Biochemist: This site on ferrous iron transport protein A, from Bacillota, mixes greasy methionines, prolines and leucines with charged side chains. How can an antibody cover the former while satisfying the latter?

The target is: MPLPIAPAGEELTVKKVLLDDKNKRHFENLGITIGSKITVVSQVGGNVILKVREGRLALDRTQAMKILV

The starting antibody Fv, numbered sequentially along each chain, is: VH: QVQLQQSGPRLVRPSQTLSLTCAISGDSVTSSFNAWNWIRQSPSRGLEWLGYTYYQSRWSNDYAVSVKSRITVNPDTSRNQFTLQLNSVTPEDTALYYCARNNEDFVLAYWGQGTLVTVSS VL: QSALTQPASVSGSPGQSITISCTGTSSDVKDMDFASWYQQHPDKAPKVLLYYADERASGVSSRFSGSKSGNTASLTISGLQAEDQADYHCSSFDTNVRWVFGGGTKLTVL

This is the structural model for those sequences.
Amino acid sequence: MPLPIAPAGEELTVKKVLLDDKNKRHFENLGITIGSKITVVSQVGGNVILKVREGRLALDRTQAMKILV
Amino acid sequence: QVQLQQSGPRLVRPSQTLSLTCAISGDSVTSSFNAWNWIRQSPSRGLEWLGYTYYQSRWSNDYAVSVKSRITVNPDTSRNQFTLQLNSVTPEDTALYYCARNNEDFVLAYWGQGTLVTVSS
Amino acid sequence: QSALTQPASVSGSPGQSITISCTGTSSDVKDMDFASWYQQHPDKAPKVLLYYADERASGVSSRFSGSKSGNTASLTISGLQAEDQADYHCSSFDTNVRWVFGGGTKLTVL
Repeated sequence: MPLPIAPAGEELTVKKVLLDDKNKRHFENLGITIGSKITVVSQVGGNVILKVREGRLALDRTQAMKILV
Repeated sequence: QVQLQQSGPRLVRPSQTLSLTCAISGDSVTSSFNAWNWIRQSPSRGLEWLGYTYYQSRWSNDYAVSVKSRITVNPDTSRNQFTLQLNSVTPEDTALYYCARNNEDFVLAYWGQGTLVTVSS
Repeated sequence: QSALTQPASVSGSPGQSITISCTGTSSDVKDMDFASWYQQHPDKAPKVLLYYADERASGVSSRFSGSKSGNTASLTISGLQAEDQADYHCSSFDTNVRWVFGGGTKLTVL
């Protein structure tokens, strides 16, 4: 399921990331890889706010759609 | 095996509401990570996605912009089914209507048998 | 006009290869990472062949392959057989996770 329509407030496991190698590496450095645990905190102004480990980050909706859970 | 069985009228008059039902076996309409879709097909427009409903702590819907003002997709948990209602139909709504569910890769893998609905006087 | 553009028809002879294109034309549907392909025989529901541009669905022959380049996804059918004569639909999502279909392509095997 693409991340923007997955359950909010629940711990989700990353199943797939549909990005090129440069963007995949960027997300890996932020803690987003296959098997990672993430939580959708909110969606504001076309951005998806995530909790990843101890931190929070914002993805635009187009990037978030390429994270499958 | 997930199976989708459609029912509903085959003839609807202009200005009336088109109502179709999709009964689910081998799964629950409340199952996580699954969206319940309606798609229609006509010779002039091909396949056209109409909308879906899905459960994420609560029920959510989304609809194609072209029909958003007239469409409702509702779950029915007690009968394990979901419905399409399309208001104020015209002959341009004549089509073969399908219900469908995604698989775990979010691809429309499960389809109903189709219901040909004619809208005419 | 659909936000996904396919040729209306293609044809090929048994044993040949053919390619069907699908091009995203709007800012909402131009990234083909989500491209999927459905085969539809007369009086049957569509059946998924490929998803994520190049991944085959379970049980689909390796004669069906997919690729993408820029805003265009492609379905290639090698070793054409008579039973490959069908309609082929490409699909993707818009930026709001709404399904979008192309206009469909009728494949004739001569």

Structural biologist: All structures and binding outcomes here are computed, not measured. Initially, heavy-chain Phe33 and Phe106 and light-chain Val97 cover the target's N-terminal region, while light-chain Phe34 and Tyr52 meet its Leu18 and Leu68. Light-chain Asp31 and Asp33 form salt bridges with target Lys66, as light-chain Glu55 does with target Lys16.

Biochemist: What happens with heavy-chain E104V + F106Y + light-chain Y52L?

Structural biologist: That mutant is about as likely to bind, by the model, so the start stands. Heavy-chain Tyr106 keeps a ring against target Met1, Pro2 and Ile5, while heavy-chain Val104 loses the backbone hydrogen bond to target Lys15. Light-chain Leu52 retains target Lys16 and Leu68 but misses Leu18.

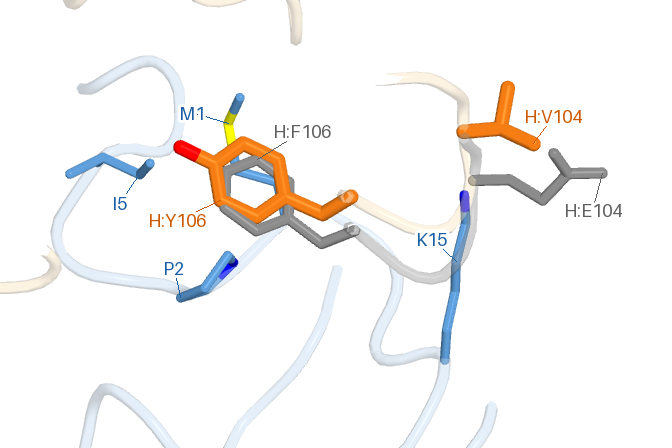
Heavy-chain F106Y + E104V near target Met1, Pro2, Ile5 and Lys15, with old side chains gray, new ones orange and target residues blue. The close-ups each come from a single predicted structure, whose polar contacts are dashed; a bond that most other predictions lack is treated as absent in the text.

Biochemist: And heavy-chain F33I + light-chain D31Y + V97Y?

Structural biologist: Predicted binding is about level, and the start stays. The pose shifts: heavy-chain Ile33 meets target Lys15 instead of Met1, Pro7 and Leu12, and light-chain Tyr97 trades target Pro2 and Ile5 for Pro4 and Arg61. The salt bridges from light-chain positions 31 and 55 disappear, perhaps offset by new packing from heavy-chain Tyr54.

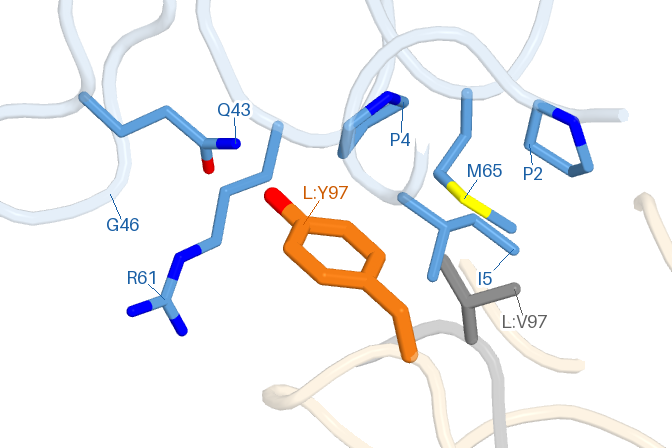
Light-chain V97Y among target Pro2, Pro4, Ile5, Arg61 and Met65.

Biochemist: What about light-chain D31W + F34V + E55W?

Structural biologist: The model makes it far less likely to bind. The changes remove acids paired with target Lys66 and Lys16, and a ring lying against its Leu18, Met65, Lys66 and Leu68. No reliable pose emerges, so I cannot describe new contacts or single out a cause.

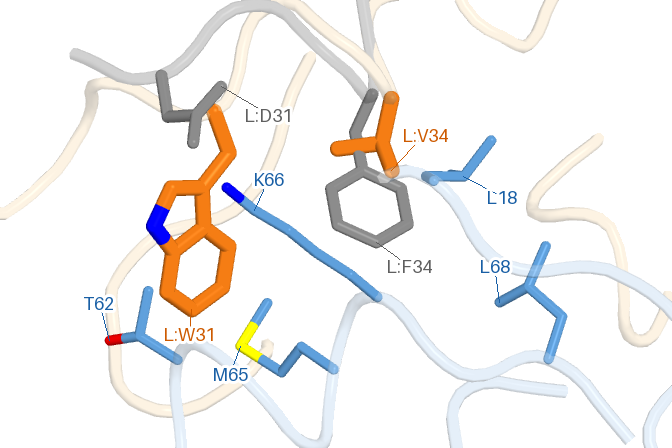
Light-chain F34V + D31W laid onto the earlier pose, near target Leu18, Met65, Lys66 and Leu68.

Biochemist: How does heavy-chain S32R fare?

Structural biologist: It is more likely to bind, by the model, and becomes the best design so far. The serine in CDR-H1 has no lasting target contact, whereas arginine forms a salt bridge with target Glu10. Its length and positive charge probably explain the gain.

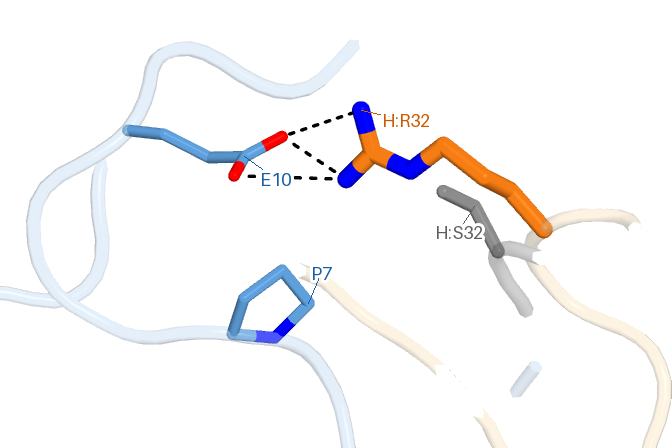
Heavy-chain S32R beside target Pro7 and Glu10.

Biochemist: Keeping that arginine, what about heavy-chain Y52F + F106V + light-chain F34L?

Structural biologist: Binding is computed to be far less likely. Heavy-chain Phe52 settles against target Ile5, but heavy-chain Val106 loses target Met1 and Ile5, and light-chain Leu34 loses target Met65 and Lys66. The salt bridge to target Glu10 also breaks. These losses may add up, though no change is isolated.

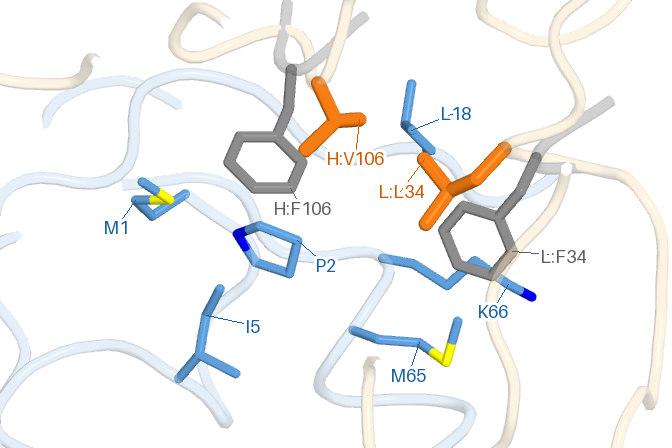
Light-chain F34L + heavy-chain F106V with target Met1, Pro2, Ile5, Leu18, Met65 and Lys66.

Biochemist: And heavy-chain F33I + light-chain F34M + Y52V?

Structural biologist: By the model, this mutant is less likely to bind. Heavy-chain Ile33 loses target Leu12 and only grazes Met1. Light-chain Met34 gives up target Leu18, and light-chain Val52 gives up target Lys16 and Leu68. Replacing these rings together plausibly leaves too much nonpolar surface uncovered.

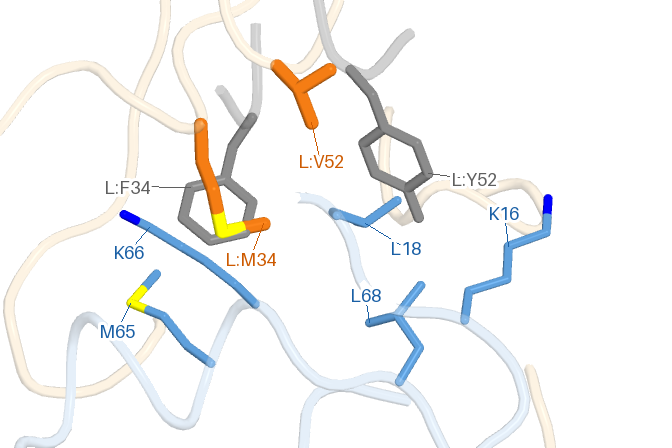
Light-chain F34M + Y52V near target Lys16, Leu18, Met65, Lys66 and Leu68.

Biochemist: What comes of heavy-chain D105E + V107K + light-chain D33E?

Structural biologist: The predicted likelihood of binding falls steeply. Light-chain Glu33 keeps the aspartate's charge but rests against target Leu18 instead of pairing with Lys66. Heavy-chain position 105 loses a glancing touch on target Lys15, and heavy-chain position 107 has no stable contact either way. The contacts do not fully explain so large a drop.

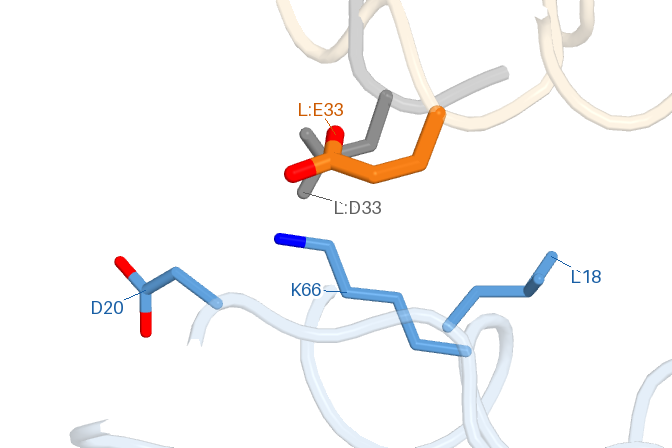
Light-chain D33E with target Leu18, Asp20 and Lys66.

Biochemist: How about heavy-chain A35V + S60L + light-chain V97I?

Structural biologist: The model finds it more likely to bind, and all three changes carry forward. Light-chain Ile97, a carbon larger than valine, adds target Pro4 to Pro2, Ile5 and Met65. Heavy-chain Val35 now brushes target Met1 and Ile5, while heavy-chain position 60 still lacks a steady partner. Heavy-chain Asp105 gains a salt bridge to target Lys15. Fuller nonpolar packing may help, but credit belongs to the set.

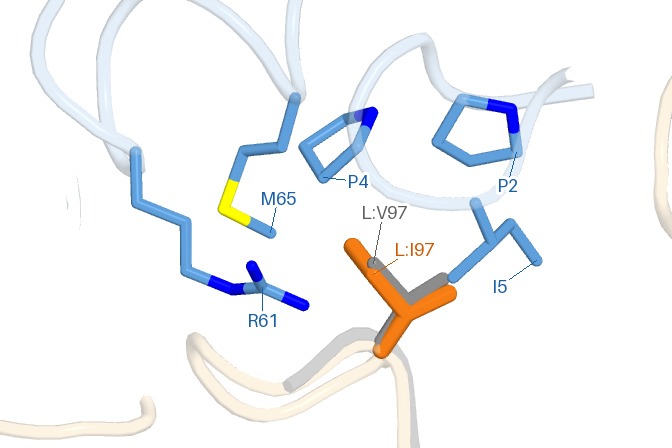
Light-chain V97I among target Pro2, Pro4, Ile5 and Met65.

Biochemist: From there, light-chain F34W + Y52R + T95R?

Structural biologist: It comes out less likely to bind in the model. Light-chain Trp34 adds a hydrogen bond to the backbone of target Met65, and light-chain Arg95 preserves the backbone bond to target Arg61. However, light-chain Arg52 puts positive charge beside target Lys16, where tyrosine was neutral, and the salt bridges to target Lys15 and Lys16 vanish. Repulsion is a plausible contributor.

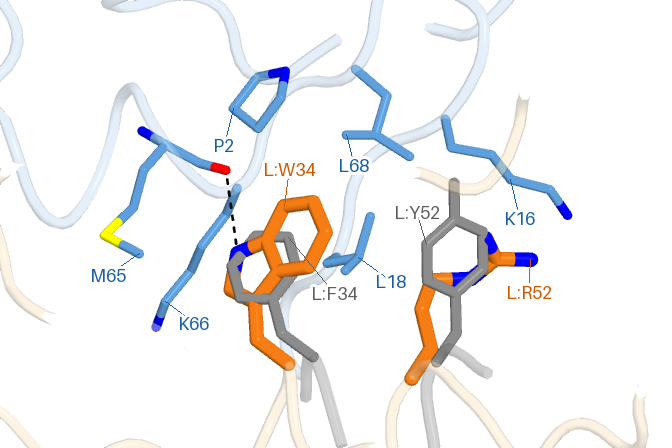
Light-chain F34W + Y52R near target Lys16, Leu18, Met65 and Leu68.

Biochemist: And heavy-chain R32S + light-chain D33E + I97V?

Structural biologist: Binding is predicted to be less likely. Heavy-chain Ser32 loses the salt bridge to target Glu10, and light-chain Val97 loses target Met65. Light-chain Glu33 does pair with target Lys66 here. Given the arginine's earlier effect alone, its removal probably contributes.

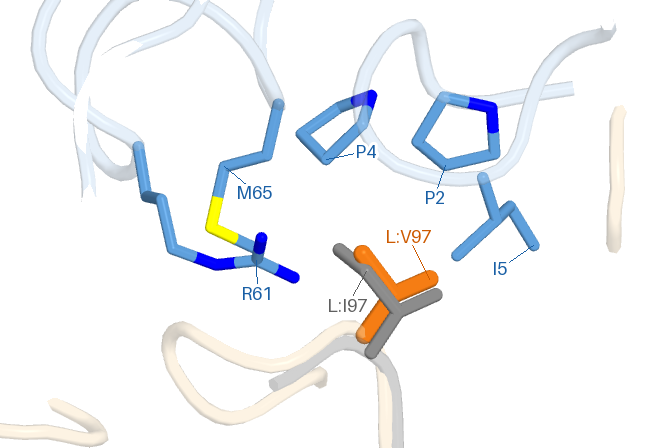
Light-chain I97V beside target Pro2, Pro4, Ile5 and Met65.

Biochemist: What does heavy-chain F106L do alone?

Structural biologist: It makes binding less likely, by the model. The phenylalanine in CDR-H3 spans target Met1, Pro2 and Ile5, whereas leucine reaches only Pro2. Heavy-chain Phe33 also comes away from target Leu12.

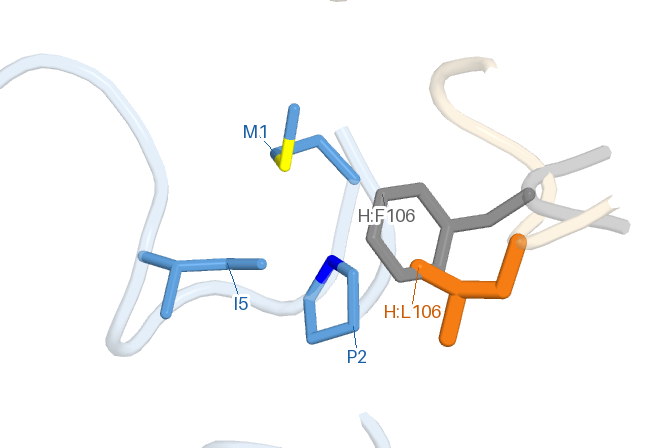
Heavy-chain F106L with target Met1, Pro2 and Ile5.

Biochemist: And heavy-chain F106V?

Structural biologist: Its modelled chance of binding roughly matches the best design so far, which stays. Valine also reaches only target Pro2, so lost ring contacts alone cannot explain the leucine result. Neighbors may compensate here: heavy-chain Tyr54 meets target Ile5, and heavy-chain Gln56 bonds to the target backbone at Pro4 and Ala6 instead of Ile5.

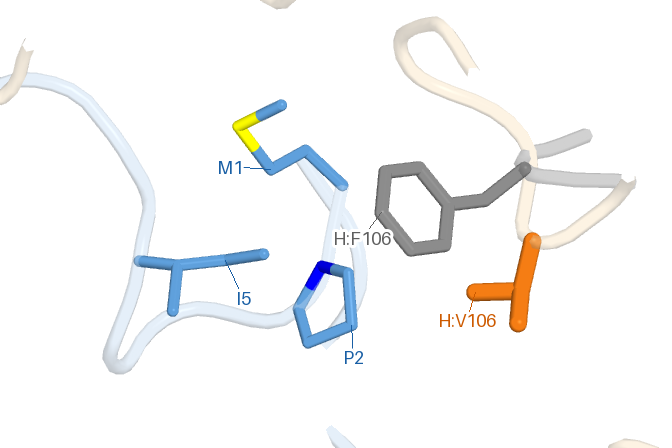
Heavy-chain F106V with target Met1, Pro2 and Ile5.

Biochemist: What about heavy-chain Q56F + E104D + light-chain T95E?

Structural biologist: The model sees little difference in binding, so none is kept. Heavy-chain Phe56 exchanges a hydrogen bond to the backbone of target Ile5 for added packing on its Met1, Glu10 and Leu12. Heavy-chain Asp104 and light-chain Glu95 retain their backbone hydrogen bonds, which need not depend on a particular side chain.

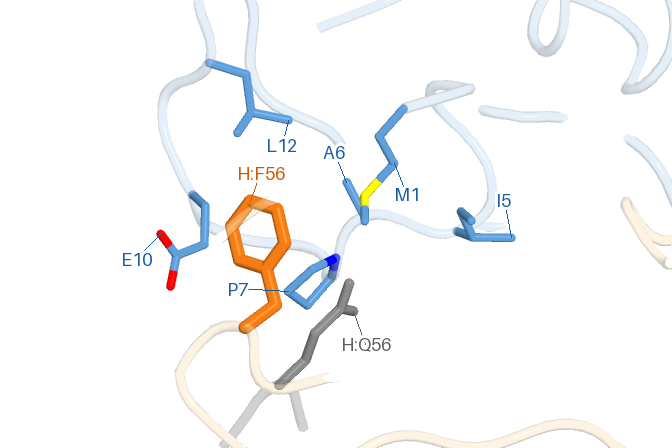
Heavy-chain Q56F near target Met1, Ile5, Pro7, Glu10 and Leu12.

Biochemist: How does heavy-chain N34K + D105K + light-chain F93L fare?

Structural biologist: This mutant is more likely to bind, by the model, and becomes the best design so far. The contacts leave the reason unclear. Heavy-chain Lys34 only skims target Met1, as asparagine does, and heavy-chain Lys105 forfeits the salt bridge to target Lys15. Light-chain Leu93 grazes target Pro2 as well as Met65, while light-chain Asp33 adds packing against target Lys66.

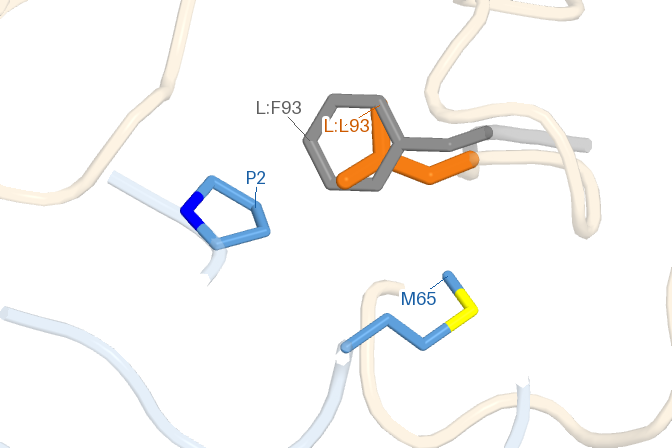
Light-chain F93L beside target Pro2 and Met65.

Biochemist: On that background, light-chain I97V?

Structural biologist: Predicted binding is essentially unchanged, and isoleucine stays. Valine keeps target Pro2 and Ile5 and swaps Met65 for Pro4. Light-chain Leu93 now leans on target Met65, possibly making up the difference.

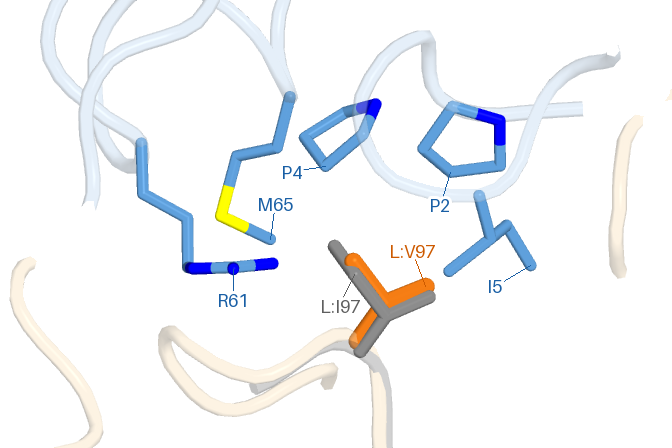
Light-chain I97V among target Pro2, Pro4, Ile5 and Met65.

Biochemist: And light-chain F34L?

Structural biologist: It is about as likely to bind in the model, so phenylalanine remains. Leucine holds target Leu18 and Met65 while releasing Pro2, Lys66 and Leu68, suggesting that the smaller patch suffices here.

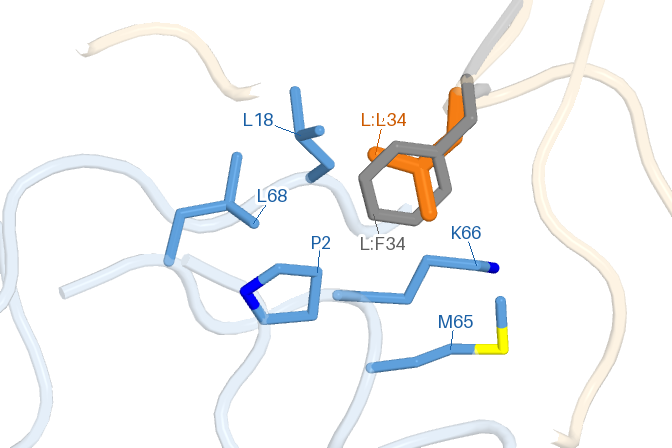
Light-chain F34L with target Pro2, Leu18, Met65, Lys66 and Leu68.

Biochemist: Which design leads overall?

Structural biologist: The one carrying heavy-chain S32R + N34K + A35V + S60L + D105K + light-chain F93L + V97I. By the model, it is far more likely to bind than the start, and its interface is confidently predicted.

Its sequence is: VH: QVQLQQSGPRLVRPSQTLSLTCAISGDSVTSRFKVWNWIRQSPSRGLEWLGYTYYQSRWLNDYAVSVKSRITVNPDTSRNQFTLQLNSVTPEDTALYYCARNNEKFVLAYWGQGTLVTVSS VL: QSALTQPASVSGSPGQSITISCTGTSSDVKDMDFASWYQQHPDKAPKVLLYYADERASGVSSRFSGSKSGNTASLTISGLQAEDQADYHCSSLDTNIRWVFGGGTKLTVL

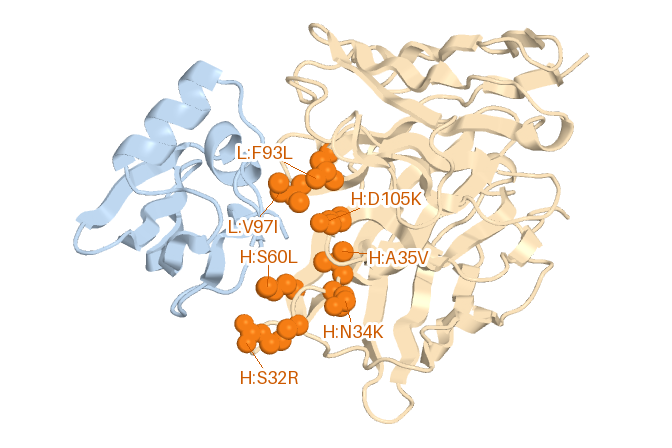
The whole final complex, with the target pale blue, the binder pale orange and side chains that differ from the start as orange spheres.

Biochemist: So what does this target want from a binder?

Structural biologist: The predictions favor nonpolar packing accompanied by complementary charges. The clearest case is heavy-chain Arg32 opposite target Glu10. The leading design also pairs light-chain Asp31 and Asp33 with target Lys66, and light-chain Glu55 with target Lys16.

For packing, they favor heavy-chain Phe33 and Phe106 over the target's N-terminal region, joined by isoleucine or valine at light-chain position 97. Around target Leu18, they favor light-chain Tyr52 with phenylalanine or leucine at light-chain position 34. Heavy-chain position 106 tolerates valine, but leucine fares worse.

They also argue against shrinking several interface rings together and, from combined changes only, against placing positive charge beside target Lys16 or lengthening light-chain Asp33 to glutamate.